Scientist: The target is an anti-anti-sigma factor from Glycomyces, possibly one domain of it: MTAEPAVDTWPLRIEECECHAGGIAIFGEIDLNGHAQWEHALRLSIGITRETHVHLAGLRFIDVRGVAMLVNIADELSGGKRVVVHDAPPGLHRVMEVLWSDSGAAIEIEGRQ

The starting nanobody, numbered sequentially along the chain, is: QVQLVESGGGLVQAGGSLRLSCAASGRTDEIVAYGWFRQAPGKERESVAAIVDEDGFTHYADSVKGRFTISRDNSKNTVYLQMNSLKPEDTAVYYCAAATDEEYDEDEYELYWGQGTQVTVSS

This is the structural model for those sequences.
């Protein structure tokens, strides 16, 4: 009689990071239930400063649409602004290759791409 | 594994239209996205359009927005690129690509390519 089913659906959590002004840290999973929250956080954060830092160490999963949202929003950047992605999950870079082979200039993944 | 076969390329005058097809076979249930790419002589391969899921979330290169439309028919495992208002700059070999996702392999997605179909747009 100790089942806790509501806890196993803990929603996506997005916080300001302490390391970079305007940076965000992502916890949980980005899937169908998290797409709206993910897009909203990206649009509030990306482009405010010259570099937007996105920390994915707490992210357990991101689906292909979640990656596409990041790419599309970053592709709207101009003027040398960019997104720096830290601790990206395996395969994120490969999904970007399918969608936007030329969009890597606006997104940098842990150092050099 | 996945095999992709493109068709529908050819020679067309500027202002004309072509429809490319890409038929997928093999382990098509693992495909999470399709894309069309092109490579003109002396240039690097570039993305043209992508379709991510069954609901049709799509992406287009700026140079083709409003002229090209990507679509898919899941019942036939086929992806299409409708190319309207063609320009000489659209001359290239067009490649279909597919990305697969294996739930047990978190390290990478696999990318499969077709052999390409030539599109030539004359002035």
């Amino acid at each position: 009689m100790t089942a806790e089913p509501a806890v196993d659906t803990w929603p996506l959590r997005i916080e300001e990071c302490e390391c970079h002004a305007g940076g965000i840290a992502i916890f949980g999973e980005i899937d169908l239930n998290g797409h709206a929250q993910w897009e909203h956080a990206l649009r509030l954060s990306i482009g405010i400063t010259r570099e937007t830092h996105v920390h994915l160490a707490g992210l357990r999963f991101i689906d292909v649409r979640g990656v596409a949202m990041l790419v599309n929003i970053a592709d709207e950047l101009s003027g040398g602004k960019r997104v720096v992605v830290h601790d990206a999950p395996p395969g994120l870079h490969r999904v970007m290759e399918v969608l936007w082979s030329d969009s890597g200039a606006a997104i940098e993944i842990e150092g050099r791409q | 594994q996945v095999q992709l076969v493109e068709s529908g390329g050819g020679l067309v005058q500027a202002g004309g239209s072509l429809r490319l097809s890409c038929a997928a076979s093999g382990r098509t249930d693992e495909i999470v996205a399709y894309g069309w790419f092109r490579q003109a002589p002396g240039k690097e391969r570039e993305s043209v359009a992508a379709i991510v899921d069954e609901d049709g979330f799509t992406h287009y290169a700026d140079s083709v927005k409003g002229r090209f439309t990507i679509s898919r028919d899941n019942s036939k495992n086929t992806v299409y690129l409708q190319m309207n208002s063609l320009k000489p700059e659209d001359t290239a070999v067009y490649y279909c690509a597919a990305a697969t996702d294996e739930e047990y392999d978190e390290d990478e997605y696999e990318l499969y390519w077709g052999q390409g179909t030539q599109v030539t747009v004359s002035s």

Colleague: All structures and binding effects here are predicted, not measured.

Scientist: Imagine a binder differing only by V52W+F57W. How would its affinity compare?

Colleague: Far lower, by prediction, so the parent sequence stays. In CDR2, V52 rests against the target's V64, R65 and L99, and F57 against R65 and A68. The variant has no reliable pose. Two tryptophans may be too bulky here, though neither can be blamed alone.

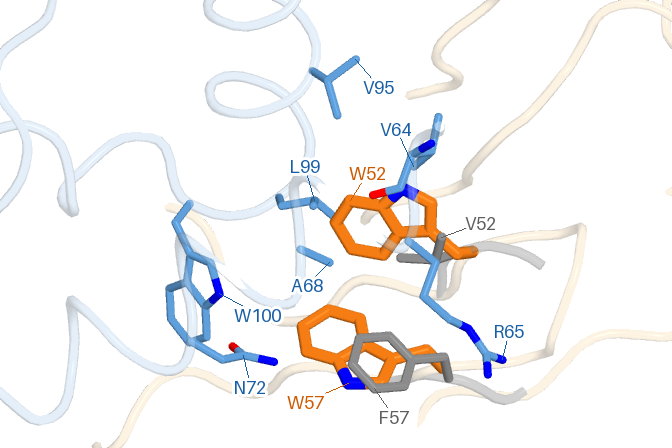
V52W+F57W overlaid on the earlier pose near target V64, R65 and A68, with old side chains gray, new ones orange and target residues blue. Each close-up shows one of several predicted models, with close polar atoms joined by dashes; the description keeps to bonds found in a majority of the models.

Scientist: What is your estimate for D101L+D107M?

Colleague: Predicted binding strengthens, and both swaps carry forward. In CDR3, D101 has no lasting contact and D107 makes a backbone hydrogen bond with target G91. L101 now meets the target's F61, and M107 lies against R60, F61 and P89. Binder Y104 also reaches F61 and E29. Covering that aromatic ring plausibly outweighs the loss of binder D53's salt bridge to R65.

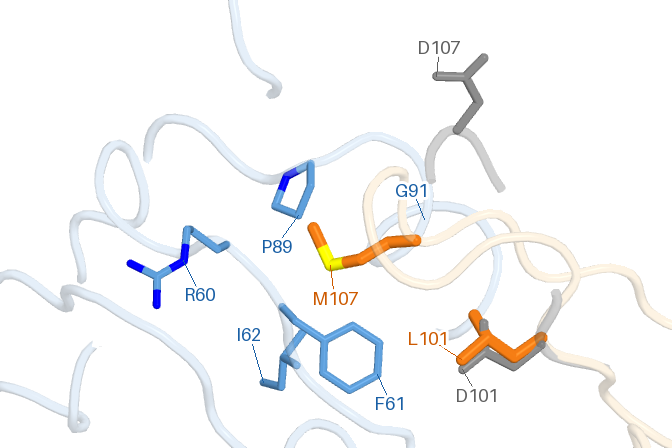
D107M and D101L near target R60, F61 and P89, with the old binder overlaid on the new pose.

Scientist: Will the target be bound less tightly after D55Q+M107I?

Colleague: No, about equally tightly in the prediction, so neither is kept. Glutamine at CDR2 position 55 gives up a salt bridge to target R65, but binder D53 forms one instead. I107 retains methionine's contacts, adding target I62 and a backbone hydrogen bond with G91. Gains and losses may cancel.

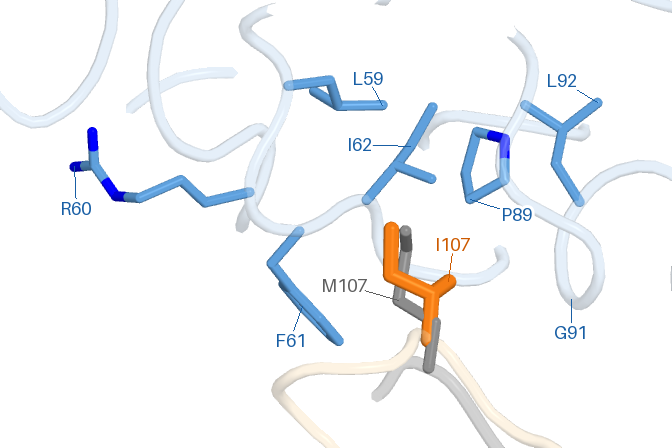
M107I beside target F61, I62, P89 and G91.

Scientist: How would you categorise L111V?

Colleague: Predicted to enhance affinity, so it joins the parent sequence. This CDR3 side chain shifts from the target's V98 and L99 to R94 and V98. A shorter residue may fit that helix more comfortably, although binder H59 loses its hydrogen bond to N72 and binder Y109 its contact with V64.

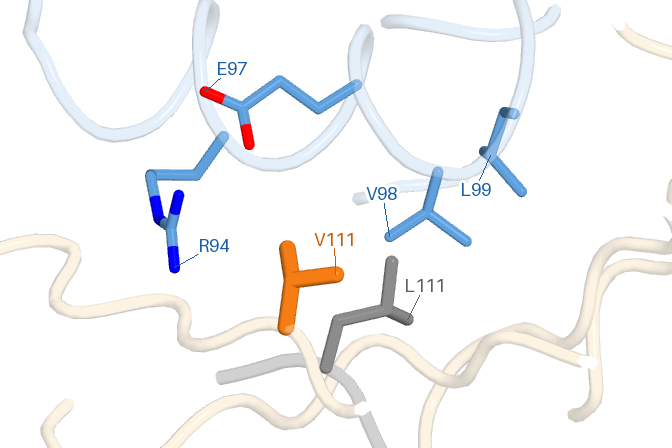
L111V beside target R94, V98 and L99.

Scientist: How would a version with D55T+E110D compare?

Colleague: Its predicted affinity is lower, and it is dropped. Position 55 only grazes target R65 either way. In CDR3, E110 forms a salt bridge with target R94, which aspartate, one carbon shorter, scarcely reaches. That is the likelier cause, though the swaps come together.

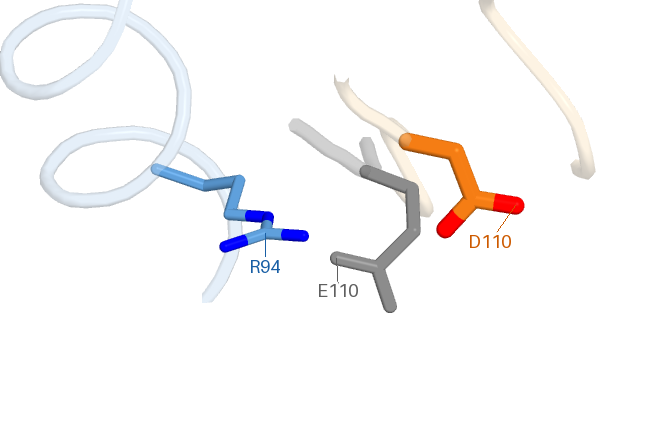
E110D beside target R94.

Scientist: Does Y104R+V111A strengthen, weaken or preserve binding?

Colleague: Strengthens, by this estimate, and both are kept. In CDR3, Y104 hydrogen-bonds to target E29 and leans on F61. Arginine keeps the F61 contact and forms salt bridges with both E29 and D31, a natural match for that acidic loop. A111 draws back from target R94 and V98, while binder Y109 regains V64. The swaps share the credit.

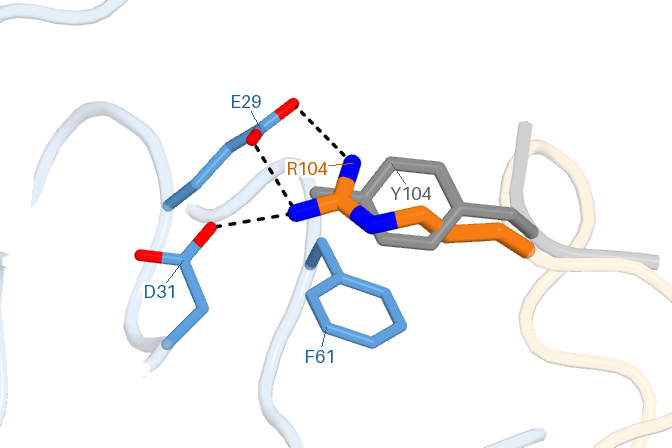
Y104R beside target E29, D31 and F61.

Scientist: Is binding looser after Y109N?

Colleague: Yes, far looser by prediction, so tyrosine stays. This CDR3 residue lies against V64, G91, R94 and V95, spanning two target helices, and hydrogen-bonds to the I62 backbone. With asparagine, no dependable pose emerges. A small polar group presumably cannot replace the ring.

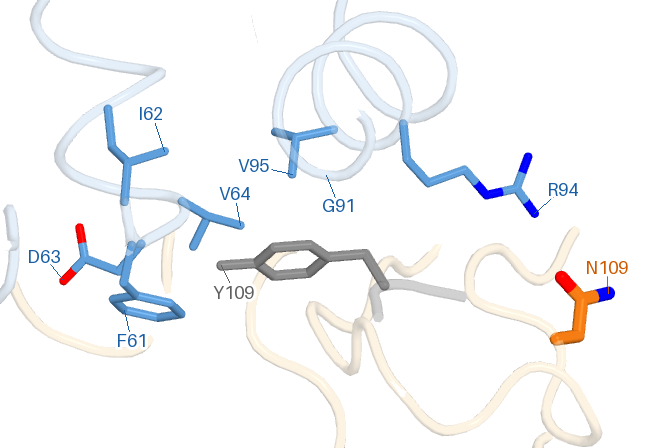
Y109N overlaid on the earlier pose near target I62, V64, R94 and V95.

Scientist: Which category fits L101P+Y109S?

Colleague: Strongly affinity-reducing, as modelled, and both are discarded. P101 loses leucine's contact with target F61, and S109 merely brushes R94. Binder V52 also leaves V64, and binder E110 loses its salt bridge. Losing the tyrosine could explain much of this, though proline may also distort CDR3.

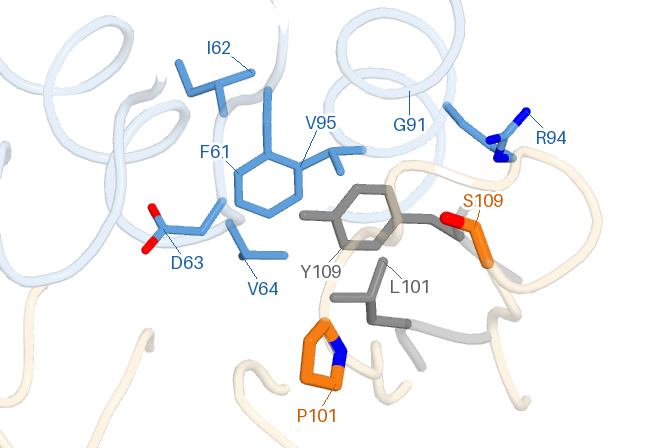
Y109S and L101P near target F61, V64, R94 and V95.

Scientist: Suppose the next round brings F57S+M107N. How does affinity compare?

Colleague: It is predicted to be roughly unchanged, so the parent sequence stands. F57 covers the target's R65, A68, M69 and N72, whereas serine only skims A68. N107 gives up P89 but keeps F61 and hydrogen-bonds to the I62 backbone. That bond, plus a new salt bridge from binder E54 to R65, may offset the lost packing.

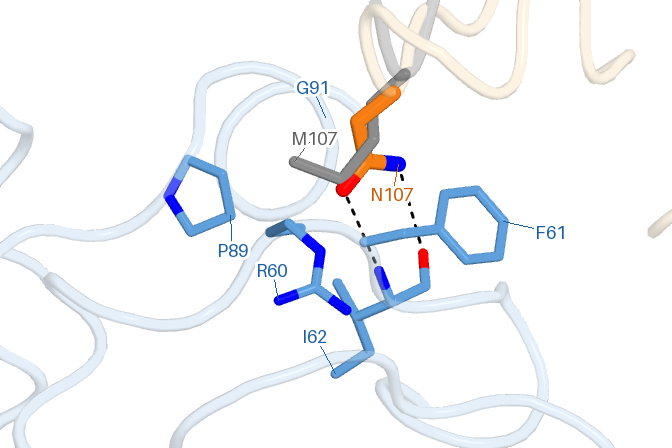
M107N beside target F61, I62 and P89.

Scientist: What is your estimate for A111L?

Colleague: Predicted binding weakens, so alanine stays. Leucine presses against target V98, which alanine hardly touches, so added contact alone doesn't explain the result. Since valine also beats leucine here, I infer that the position prefers something small.

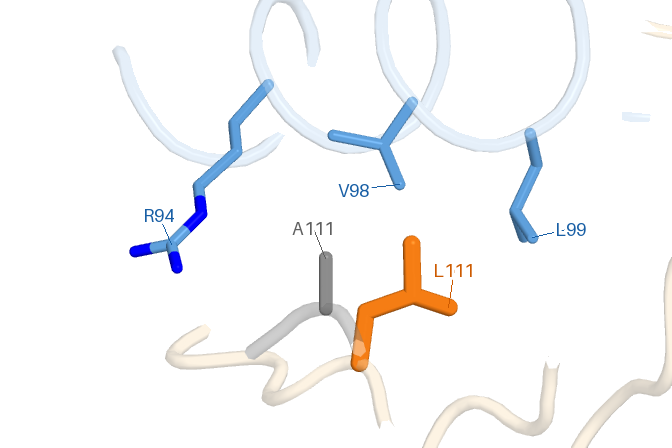
A111L beside target R94, V98 and L99.

Scientist: Will the target be held less tightly after V32Y+V52M+H59V+A98L?

Colleague: Yes, much less in the prediction, and none is kept. The binder's V32 in CDR1 and V52 in CDR2 both contact target V64, while A98 in CDR3 grazes target V98. Binder H59, in CDR2, lies against V71, N72 and W100 and hydrogen-bonds to D75. Three side chains grow and valine cannot make that bond, but without a trustworthy pose the cause stays open.

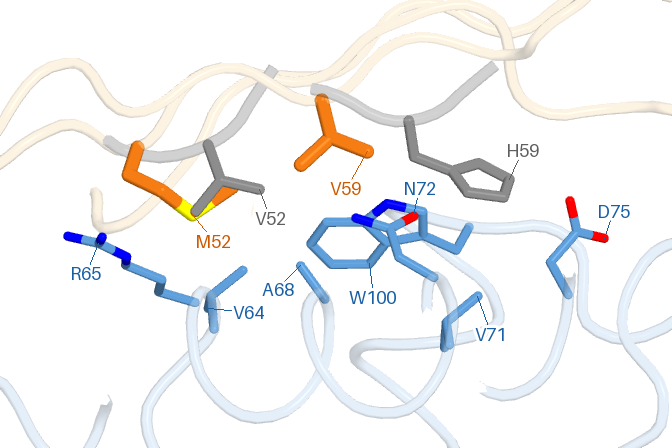
H59V and V52M near target V64, R65, N72, D75 and W100.

Scientist: How would you class L101F+Y109I?

Colleague: As sharply reducing predicted affinity, so both are dropped. F101 keeps target F61 and adds D63. I109 retains V95 and makes a backbone hydrogen bond with R94, but loses V64, G91 and the bond to I62. Being hydrophobic seems insufficient at 109, though F101 may contribute.

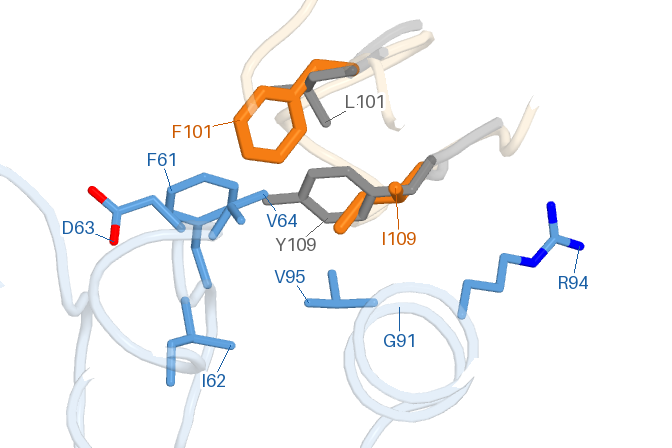
Y109I and L101F near target F61, D63, R94 and V95.

Scientist: Imagine only D53L changes. What happens to affinity?

Colleague: It is predicted to rise, and the swap is kept. Neither residue holds a steady target contact from this CDR2 position. Elsewhere, binder F57, T58 and H59 each lose an interaction, and binder E54 approaches the like-charged target D63. The contacts don't explain the gain.

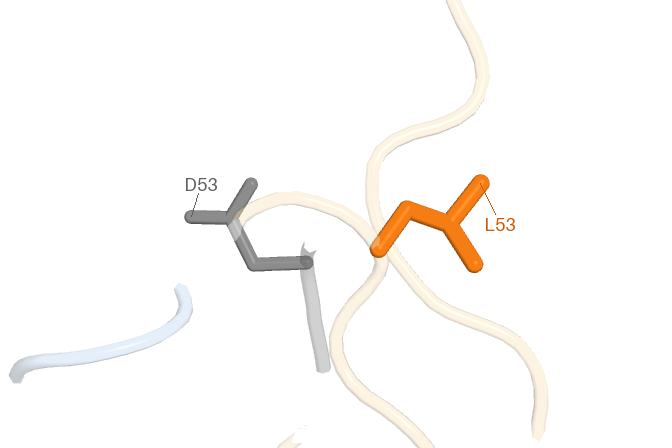
D53L, with no target residue close enough to be drawn.

Scientist: And your estimate for V32D+A99V+T100V+M107N?

Colleague: Predicted binding strengthens, and all four enter the parent sequence. Binder D32 eases away from target V64. In CDR3, V99 keeps alanine's contact with target V98, and position 100 still has no steady partner. N107 trades P89 for G91, keeps F61, and hydrogen-bonds to the backbones of I62 and G91. Binder Y109 loses its own I62 bond, and E110 its salt bridge. Asparagine looks well suited, but no swap is isolated, and its earlier pairing with F57S comes out even.

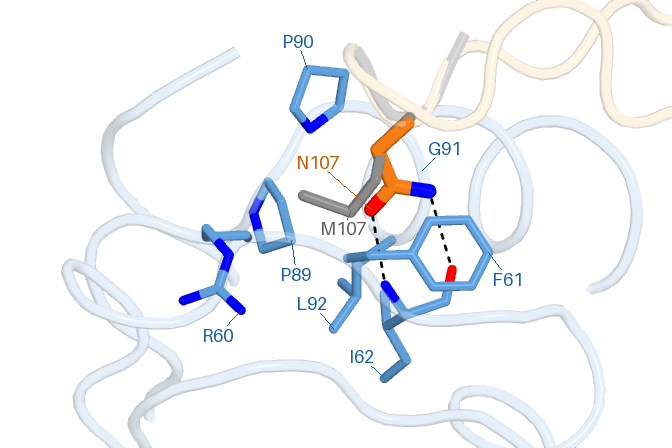
M107N beside target F61, I62, P89 and G91.

Scientist: Does G35H loosen binding?

Colleague: Yes, by prediction, so glycine stays in CDR1. G35 hardly reaches target L99, whereas histidine rests on it and hydrogen-bonds to the backbones of V98 and L99. However, binder A50 loses target W100 and framework W113 loses V98. The added bulk may displace useful packing.

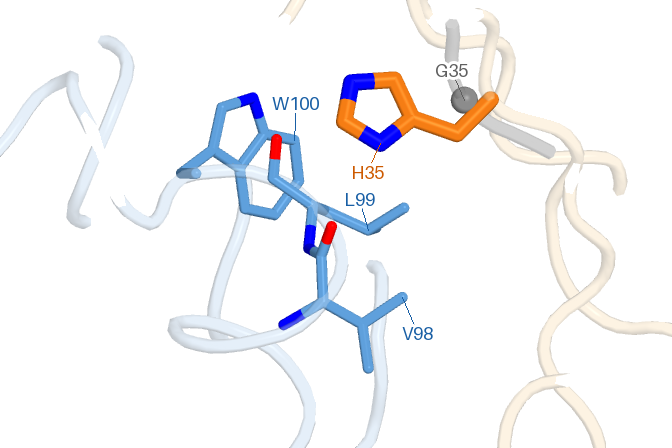
G35H beside target V98, L99 and W100.

Scientist: How would you categorise E54T?

Colleague: Affinity-neutral, as computed, and not kept. E54 in CDR2 sits near the target's negative D63, while threonine has no lasting contact. Removing that apparent repulsion changes little, perhaps because it is mild to begin with.

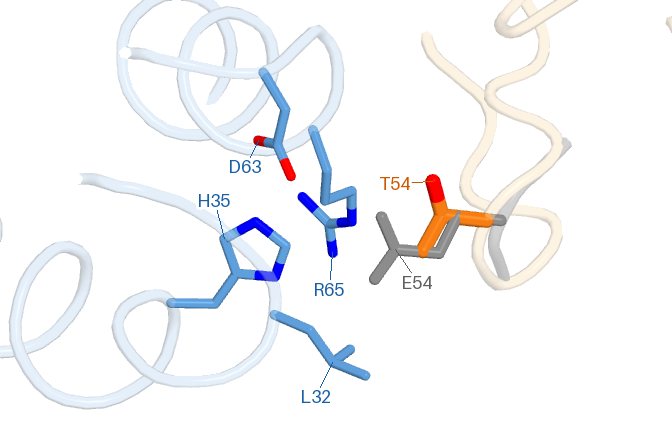
E54T near target D63 and R65.

Scientist: Which design is best overall?

Colleague: The one carrying V32D+D53L+A99V+T100V+D101L+Y104R+D107N+L111A. It is predicted to bind far better than the start, with a confidently modelled interface: QVQLVESGGGLVQAGGSLRLSCAASGRTDEIDAYGWFRQAPGKERESVAAIVLEDGFTHYADSVKGRFTISRDNSKNTVYLQMNSLKPEDTAVYYCAAVVLEERDENEYEAYWGQGTQVTVSS

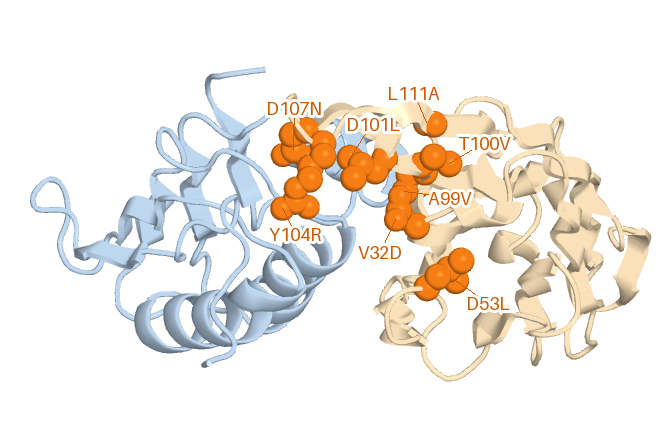
The whole final complex, with the target pale blue, the binder pale orange and side chains that differ from the start as orange spheres.

Scientist: What does this target want from a binder?

Colleague: The predictions favor a CDR3 with tyrosine at 109, bridging target V64 and the helix bearing G91, R94 and V95. They favor covering target F61 with L101, R104 and N107, with the arginine pairing with E29 and D31 and the asparagine bonding to the target backbone. Methionine and isoleucine also appear workable at 107. Near target V98, they favor a small side chain at 111.

In CDR2, the favored design keeps V52 against target V64 and R65, D55 paired with R65, and H59 bonded to D75 and W100. Leucine is preferred to aspartate at 53, for unclear reasons.

The predictions argue against replacing Y109, restoring leucine at 111 or putting histidine at 35. Less certainly, because those swaps come in combinations, they also discourage enlarging V52 or shortening E110.